Student: The target is the co-chaperone DjlA N-terminal domain-containing protein from Idiomarina.

Target sequence: MLQKLKTWLSTRVADESDTRPHFGSLDANETLSVILMMEIALADGKFEQSEHDYLVHELKRDFDQAKEAADEIITHAKMHVRDAASLQESTAPLKALAYADKVVLLESLWEVAYADGELDPLEESMLRKLADLLYVDHSDYIRCKLAAQESIG

Starting minibinder: SNSMRPILLAIMAALIKPIIITRKEIRKIKKKGDDSEESKERLKELEKRLAMLFKILEDVEKDIQ

Here is the predicted structure of the unmutated complex.
Amino acid sequence: MLQKLKTWLSTRVADESDTRPHFGSLDANETLSVILMMEIALADGKFEQSEHDYLVHELKRDFDQAKEAADEIITHAKMHVRDAASLQESTAPLKALAYADKVVLLESLWEVAYADGELDPLEESMLRKLADLLYVDHSDYIRCKLAAQESIG
Amino acid sequence: SNSMRPILLAIMAALIKPIIITRKEIRKIKKKGDDSEESKERLKELEKRLAMLFKILEDVEKDIQ
Repeated sequence: MLQKLKTWLSTRVADESDTRPHFGSLDANETLSVILMMEIALADGKFEQSEHDYLVHELKRDFDQAKEAADEIITHAKMHVRDAASLQESTAPLKALAYADKVVLLESLWEVAYADGELDPLEESMLRKLADLLYVDHSDYIRCKLAAQESIG
Repeated sequence: SNSMRPILLAIMAALIKPIIITRKEIRKIKKKGDDSEESKERLKELEKRLAMLFKILEDVEKDIQ
């Protein structure tokens, strides 16, 4: 998951003077990917051992981090996420996604959803909800869906 | 204005792809019908991960509202 978040961020976040945090040897997009994963894991205020073990595995596999470095990165990310000012700072590049970037995001999610040639109603419902929350026009939502269907068939 | 909305939308967007991928892996294992202990343990792990991801998604969606 971390490599996919990094890839998504690298194509959507503009190059700019970088005041974003860097954890250990991670670059800024790798660090933001870990921060977003930690936000997900801490959403209910708890950080369970299974989530910790998952993040260690992802850091080792996707970001080539030794076990000790992974533990330090997780500690820093956990403390960073609990600071509300740091959270706003870390996600500032995501605040002003242009409409076109929102549509490209939706296109990429549709391609994943239809990758095996089957459309699951729950997955379609999640994509429709995201499109509504991003204020993507219904015509662009339908175009993305049809484009993904064509790319498979 | 809602200063948390862009952050919550970013988290929601980051959740959807892992949810879809995890669901597809679960369906693939179930379709295969492999009853080995390795497959059973893998399926249990994926279902735990999916439940965690859906719980987080629900909380994020509620906070966006």

All structures and binding effects here are computed, not measured.

Is swapping binder Ala13 to Met and Arg27 to Val harmful or helpful to the complex?

Tutor: Very harmful, the predictions say. Ala13 sits against target Leu130, and Arg27 forms salt bridges with target Asp116, Asp120 and Glu123. The variant has no reliable placement. Crowding by methionine or loss of the positive charge could each be responsible.

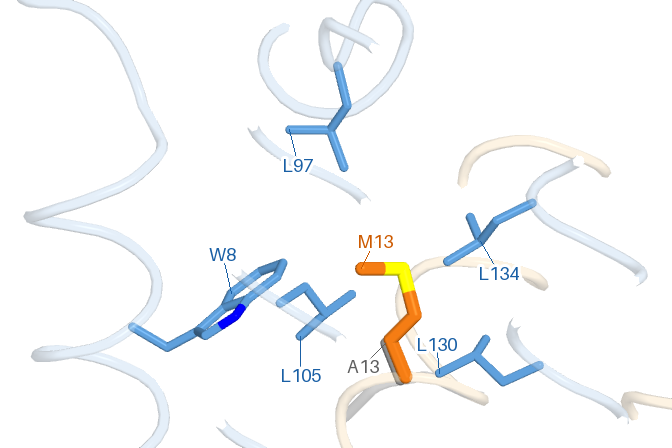
Ala13 to Met near target Leu105, Leu130 and Leu134, with the old side chain gray, the new one orange and target residues blue. Here and below, any dashes link polar atoms that lie close in one sampled model; the text goes by what most predictions agree on, which may be fewer bonds.

Student: How does Ile21 to Trp change affinity?

Tutor: Predicted affinity stays about the same. Ile21 only grazes target Val112, whereas tryptophan lies against target Ala84, Ala85, Ser86 and Leu87. The added contact brings no evident benefit, so the starting sequence remains the working design.

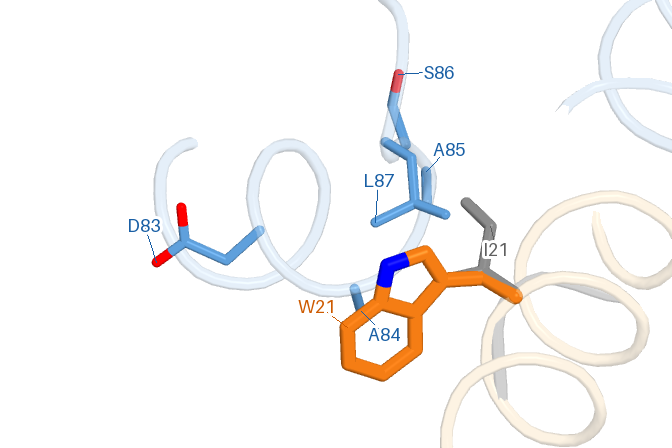
Ile21 to Trp beside target Asp83 through Leu87.

Student: Would Ile20 to Asn strengthen the binder's grip?

Tutor: No, the predicted grip is far weaker. Ile20 nestles against target Val112, Ala113 and Glu123, and with asparagine no convincing complex emerges. A polar amide probably suits this largely nonpolar spot poorly.

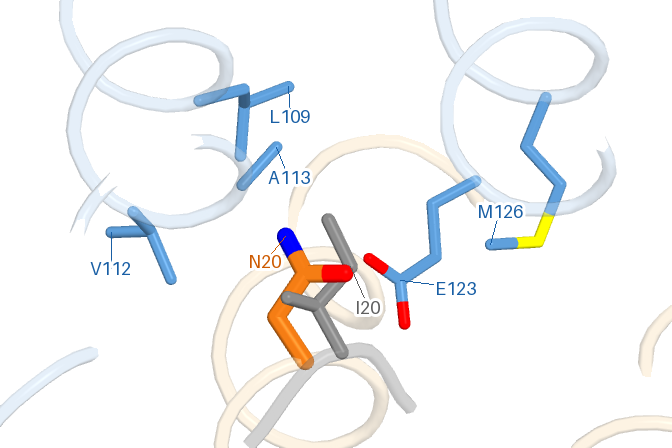
Ile20 to Asn among target Val112, Ala113 and Glu123.

Student: How would Lys17 to Trp with Phe54 to Trp change engagement with the target?

Tutor: It weakens modelled engagement. Lys17 rests on target Val112 and Phe54 on target Leu122, but the variant's position is uncertain. Either bulky ring may be hard to accommodate, and this step cannot tell us which.

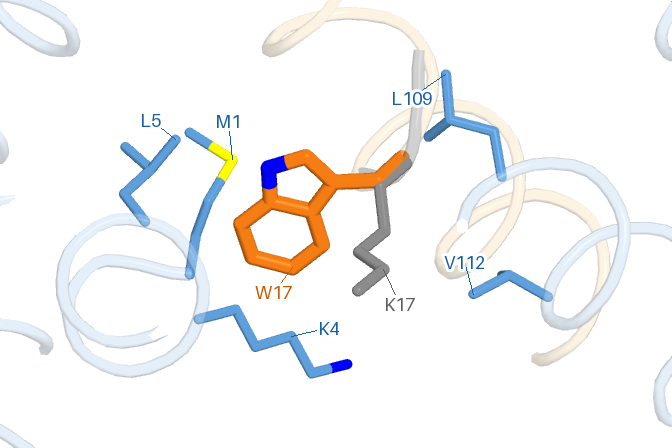
Lys17 to Trp near target Leu109 and Val112.

Student: Does Ile16 to Gly help or harm the complex?

Tutor: It is predicted to harm it badly. Ile16 covers target Leu109 and Leu130, and the glycine variant has no dependable pose. Glycine removes the hydrophobic side chain and tends to loosen helices, and both effects may matter.

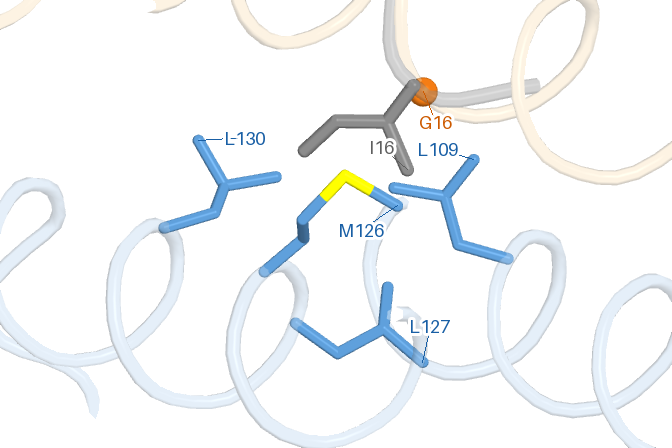
Ile16 to Gly with target Leu109, Met126 and Leu130.

Student: What do Ser3 to Leu and Arg23 to Met do to affinity?

Tutor: They are expected to lower it. Ser3 has no lasting partner, while Arg23 pairs with target Asp120 and Glu123 and leans on target Leu122. The variant cannot be placed with confidence. Losing the charge is a plausible cause, though the swaps are not separated.

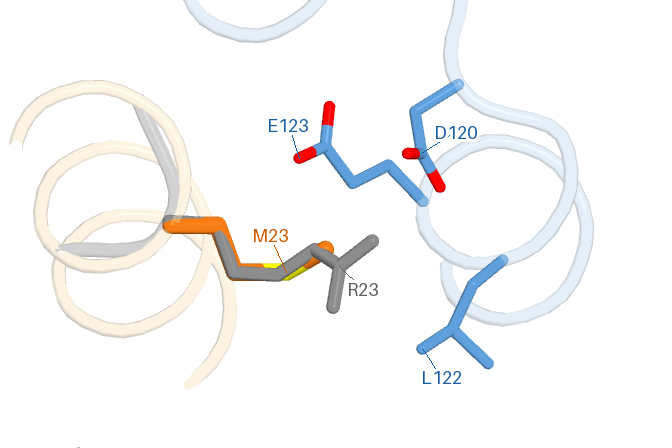
Arg23 to Met beside target Asp120, Leu122 and Glu123.

Student: Would Arg27 to Pro tighten the grip?

Tutor: No, the computed grip weakens, and the pose becomes uncertain. Proline cannot replace the salt bridges to target Asp116, Asp120 and Glu123, and it may also distort the binder's first helix.

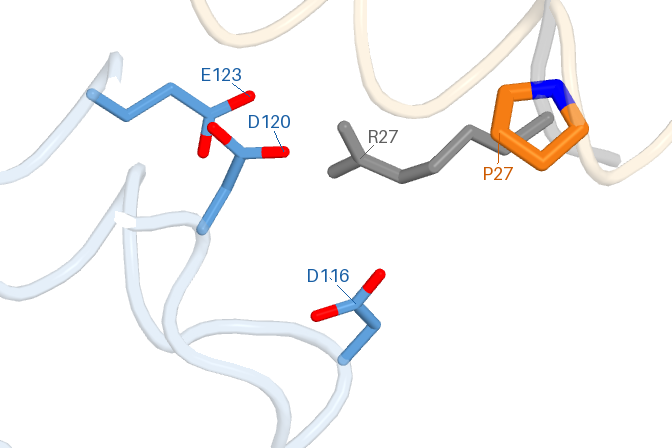
Arg27 to Pro facing target Asp116, Asp120 and Glu123.

Student: How would Phe54 to Glu affect engagement?

Tutor: Predicted engagement is roughly unchanged, and the swap is not kept. Phe54 touches target Leu122, while glutamate finds no steady partner. Binder Lys24 gains a hydrogen bond to the backbone of target Glu118, and binder Arg5 loses its bond to that of target Leu133. The ring appears dispensable.

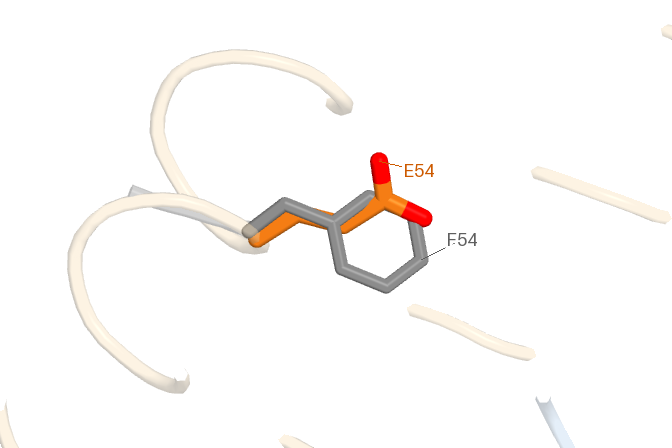
Phe54 to Glu, with no target residue near enough to draw.

Student: Is Ile7 to Phe with Arg23 to Lys harmful or helpful?

Tutor: Harmful, by prediction. Ile7 has no stable contact to lose, but Arg23 bridges target Asp120 and Glu123, and the variant has no trustworthy placement. Lysine keeps the charge, so arginine's reach and branched tip may matter, although the other swap clouds that inference.

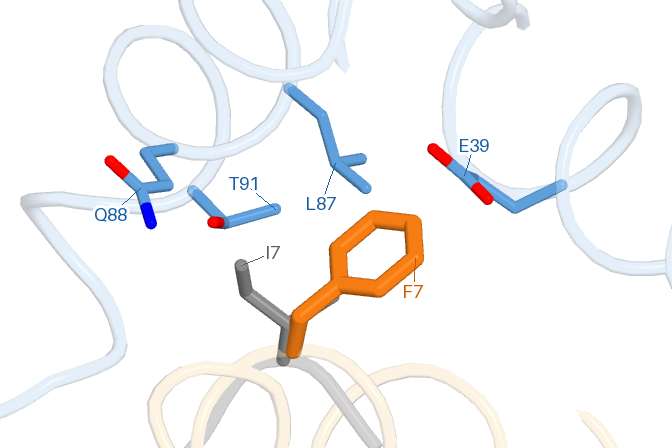
Ile7 to Phe near target Glu39, Leu87, Gln88 and Thr91.

Student: How does Ile7 to Phe with Ile20 to Leu change affinity?

Tutor: Computed affinity hardly moves, so neither is carried forward. Phe7 reaches target Met1 and Leu5, and Leu20 keeps isoleucine's contacts with target Val112, Ala113 and Glu123. Set beside the asparagine result, this suggests that position 20 needs hydrophobic character more than one exact shape.

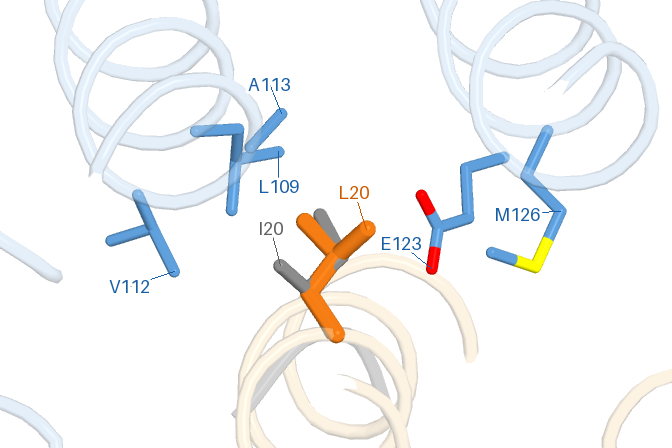
Ile20 to Leu among target Val112, Ala113 and Glu123.

Student: Would Leu9 to Phe strengthen the grip?

Tutor: No, it is predicted to weaken it. Leu9 fits against target Leu133 and Leu134, and phenylalanine leaves the binding arrangement unresolved. Both are hydrophobic, so the ring's size or shape is the likelier problem.

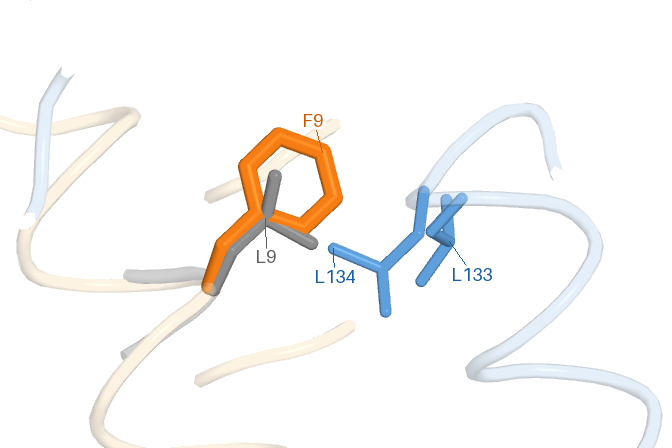
Leu9 to Phe beside target Leu133 and Leu134.

Student: How would Arg49 to Asp change engagement?

Tutor: It strengthens predicted engagement and enters the working design. The binder shifts on the target, yet neither side chain at this second-helix position makes a steady contact at this step. The contacts do not explain the gain.

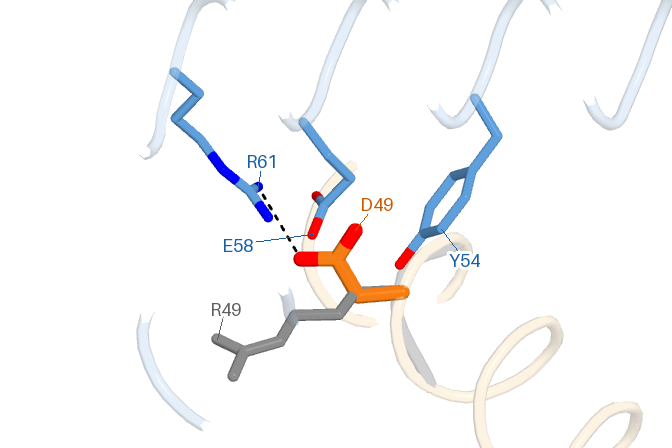
Arg49 to Asp with target Tyr54, Glu58 and Arg61.

Student: On that background, do Ile7 to Phe and Ala14 to Phe harm or help?

Tutor: They help in the prediction, and both are kept. Ile7 touches target Thr91, whereas Phe7 settles among target Met37, Ile40, Ala41, Glu51 and Tyr54. Ala14 has no regular partner, but Phe14 reaches target Trp8, Leu36 and Ile40. Binder Ser3 and Met4 also pick up target Ser50. The rings probably bury more nonpolar surface, though neither can take the credit alone.

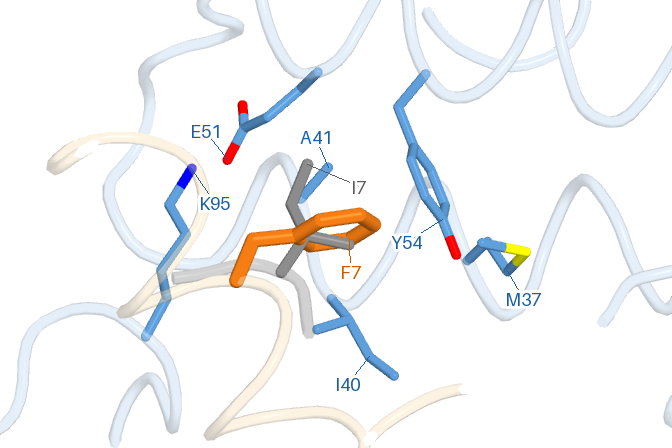
Ile7 to Phe among target Met37, Ile40, Ala41, Glu51 and Tyr54.

Student: How do Phe14 to Tyr and Pro18 to Met change affinity?

Tutor: They raise predicted affinity and join the working design. Tyr14 retains target Trp8, Leu36 and Ile40 and adds Leu94. Met18 touches target Trp8, as proline does. Nearby contacts rearrange, with binder Arg27 gaining a salt bridge to target Glu118 and binder Ile16 leaving target Leu109. The benefit could come from tyrosine's packing, a more regular helix without proline, or both.

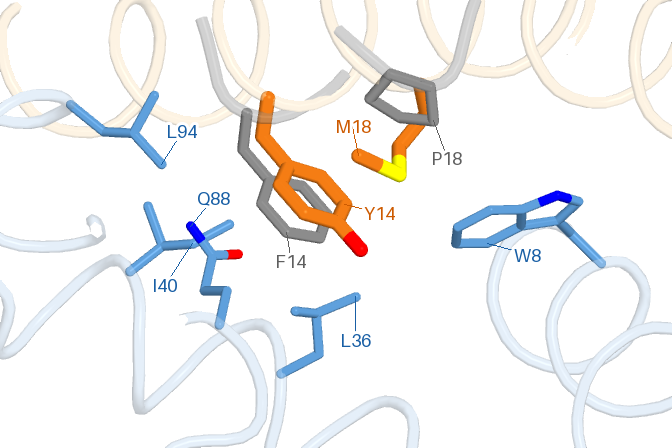
Phe14 to Tyr and Pro18 to Met near target Trp8, Leu36, Ile40 and Leu94.

Student: Would Ala10 to Tyr with Tyr14 to Asp improve the grip?

Tutor: No, the modelled grip weakens. Position 10 moves from target Leu94 and Lys95 to target Trp8, and Asp14 trades the ring's hydrophobic contacts for a salt bridge with target Lys4. The binder shifts, and its Ser3 and Met4 release target Ser50. Extra bulk at 10 or lost packing at 14 could explain it.

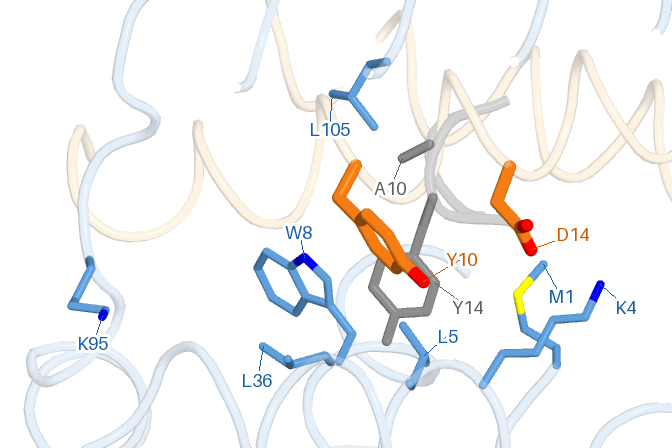
Ala10 to Tyr and Tyr14 to Asp with target Lys4, Trp8, Leu36 and Lys95.

Student: How would Phe7 to Ile with Ala13 to Pro alter engagement?

Tutor: It greatly weakens computed engagement. The pose changes, and position 7 leaves the patch around target Ile40 and Tyr54 for target Thr91. Pro13 keeps alanine's contact with target Leu105 and adds Leu130, but proline lacks the backbone hydrogen that helices use for bonding. Helix strain and the vacated patch may both contribute.

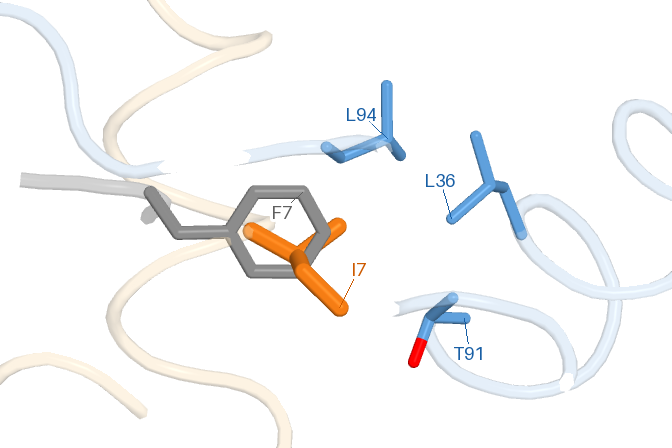
Phe7 to Ile near target Leu36, Thr91 and Leu94.

Student: Is Phe7 to Leu harmful or helpful?

Tutor: Neither; it is predicted to be roughly neutral, and Phe7 stays. Leucine holds target Ile40, Ala41 and Glu51 while giving up Met37 and Tyr54. Apparently this patch does not require an aromatic ring.

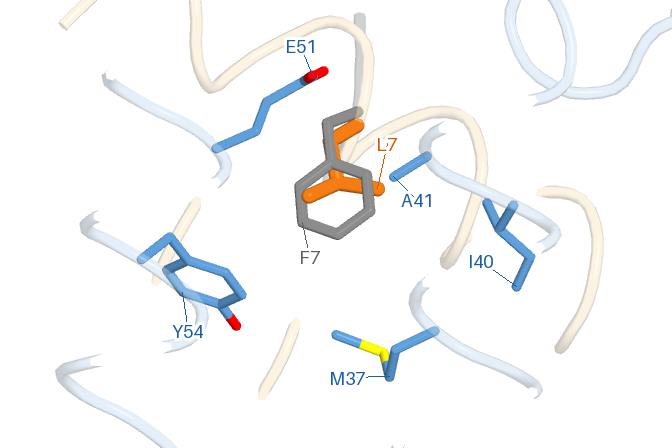
Phe7 to Leu among target Met37, Ile40, Ala41, Glu51 and Tyr54.

Student: What do Ile21 to Leu and Met52 to Arg do to affinity?

Tutor: They lower expected affinity and are dropped. Leu21 sits more fully on target Val112 than isoleucine does. Met52 lies against target Lys4, Thr7 and Trp8, whereas Arg52 forms a salt bridge with target Glu30, and binder Lys55 also loses target Lys4. The new charge pair may not repay the lost packing, though neither swap is tested alone.

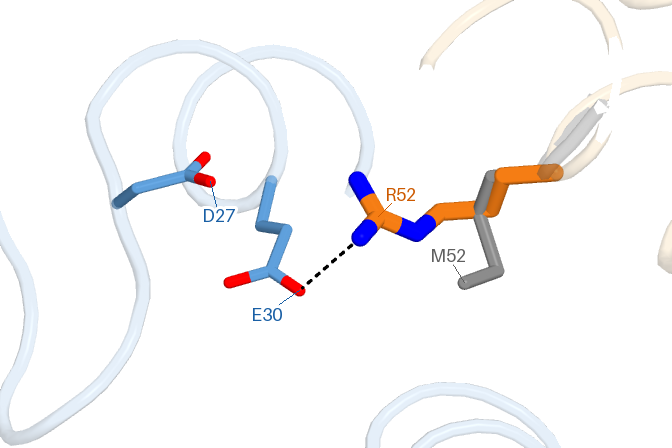
Met52 to Arg near target Asp27 and Glu30.

Student: Which design comes out best overall?

Tutor: The working design carrying Ile7 to Phe, Ala14 to Tyr, Pro18 to Met and Arg49 to Asp. It is predicted to bind far better than the start, with a confidently modelled interface.

Its sequence: SNSMRPFLLAIMAYLIKMIIITRKEIRKIKKKGDDSEESKERLKELEKDLAMLFKILEDVEKDIQ

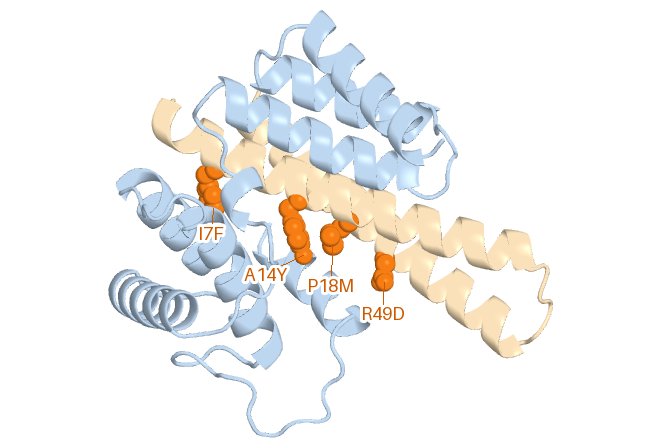
The whole final complex, with the target pale blue, the binder pale orange and side chains that differ from the start as orange spheres.

Student: What does this target want from a binder?

Tutor: The predictions favor a first helix with a hydrophobic face. Binder Leu9, Ile16 and Ile20 lay aliphatic side chains over target Leu133 and Leu134, Met126 and Leu130, and Val112 and Ala113, respectively. Further along, they favor arginines at binder positions 23 and 27, facing the target's acidic cluster of Asp116, Glu118, Asp120 and Glu123.

They also favor phenylalanine or leucine at binder position 7 against target Ile40 and Ala41, and an aromatic ring at 14, together with methionine at 18, against target Trp8. On the second helix, binder Met52 and Asp49 touch that tryptophan in the final complex, where Asp49 also bonds with target Thr11 and Arg12. Binder positions 21 and 54 appear more forgiving.

The predictions argue against glycine at binder position 16, asparagine at 20, phenylalanine at 9 and proline at 27. With less certainty, because the swaps come in pairs, they discourage replacing the alanines at 10 and 13 or putting a charge at 14 or 52, even when it makes a new salt bridge.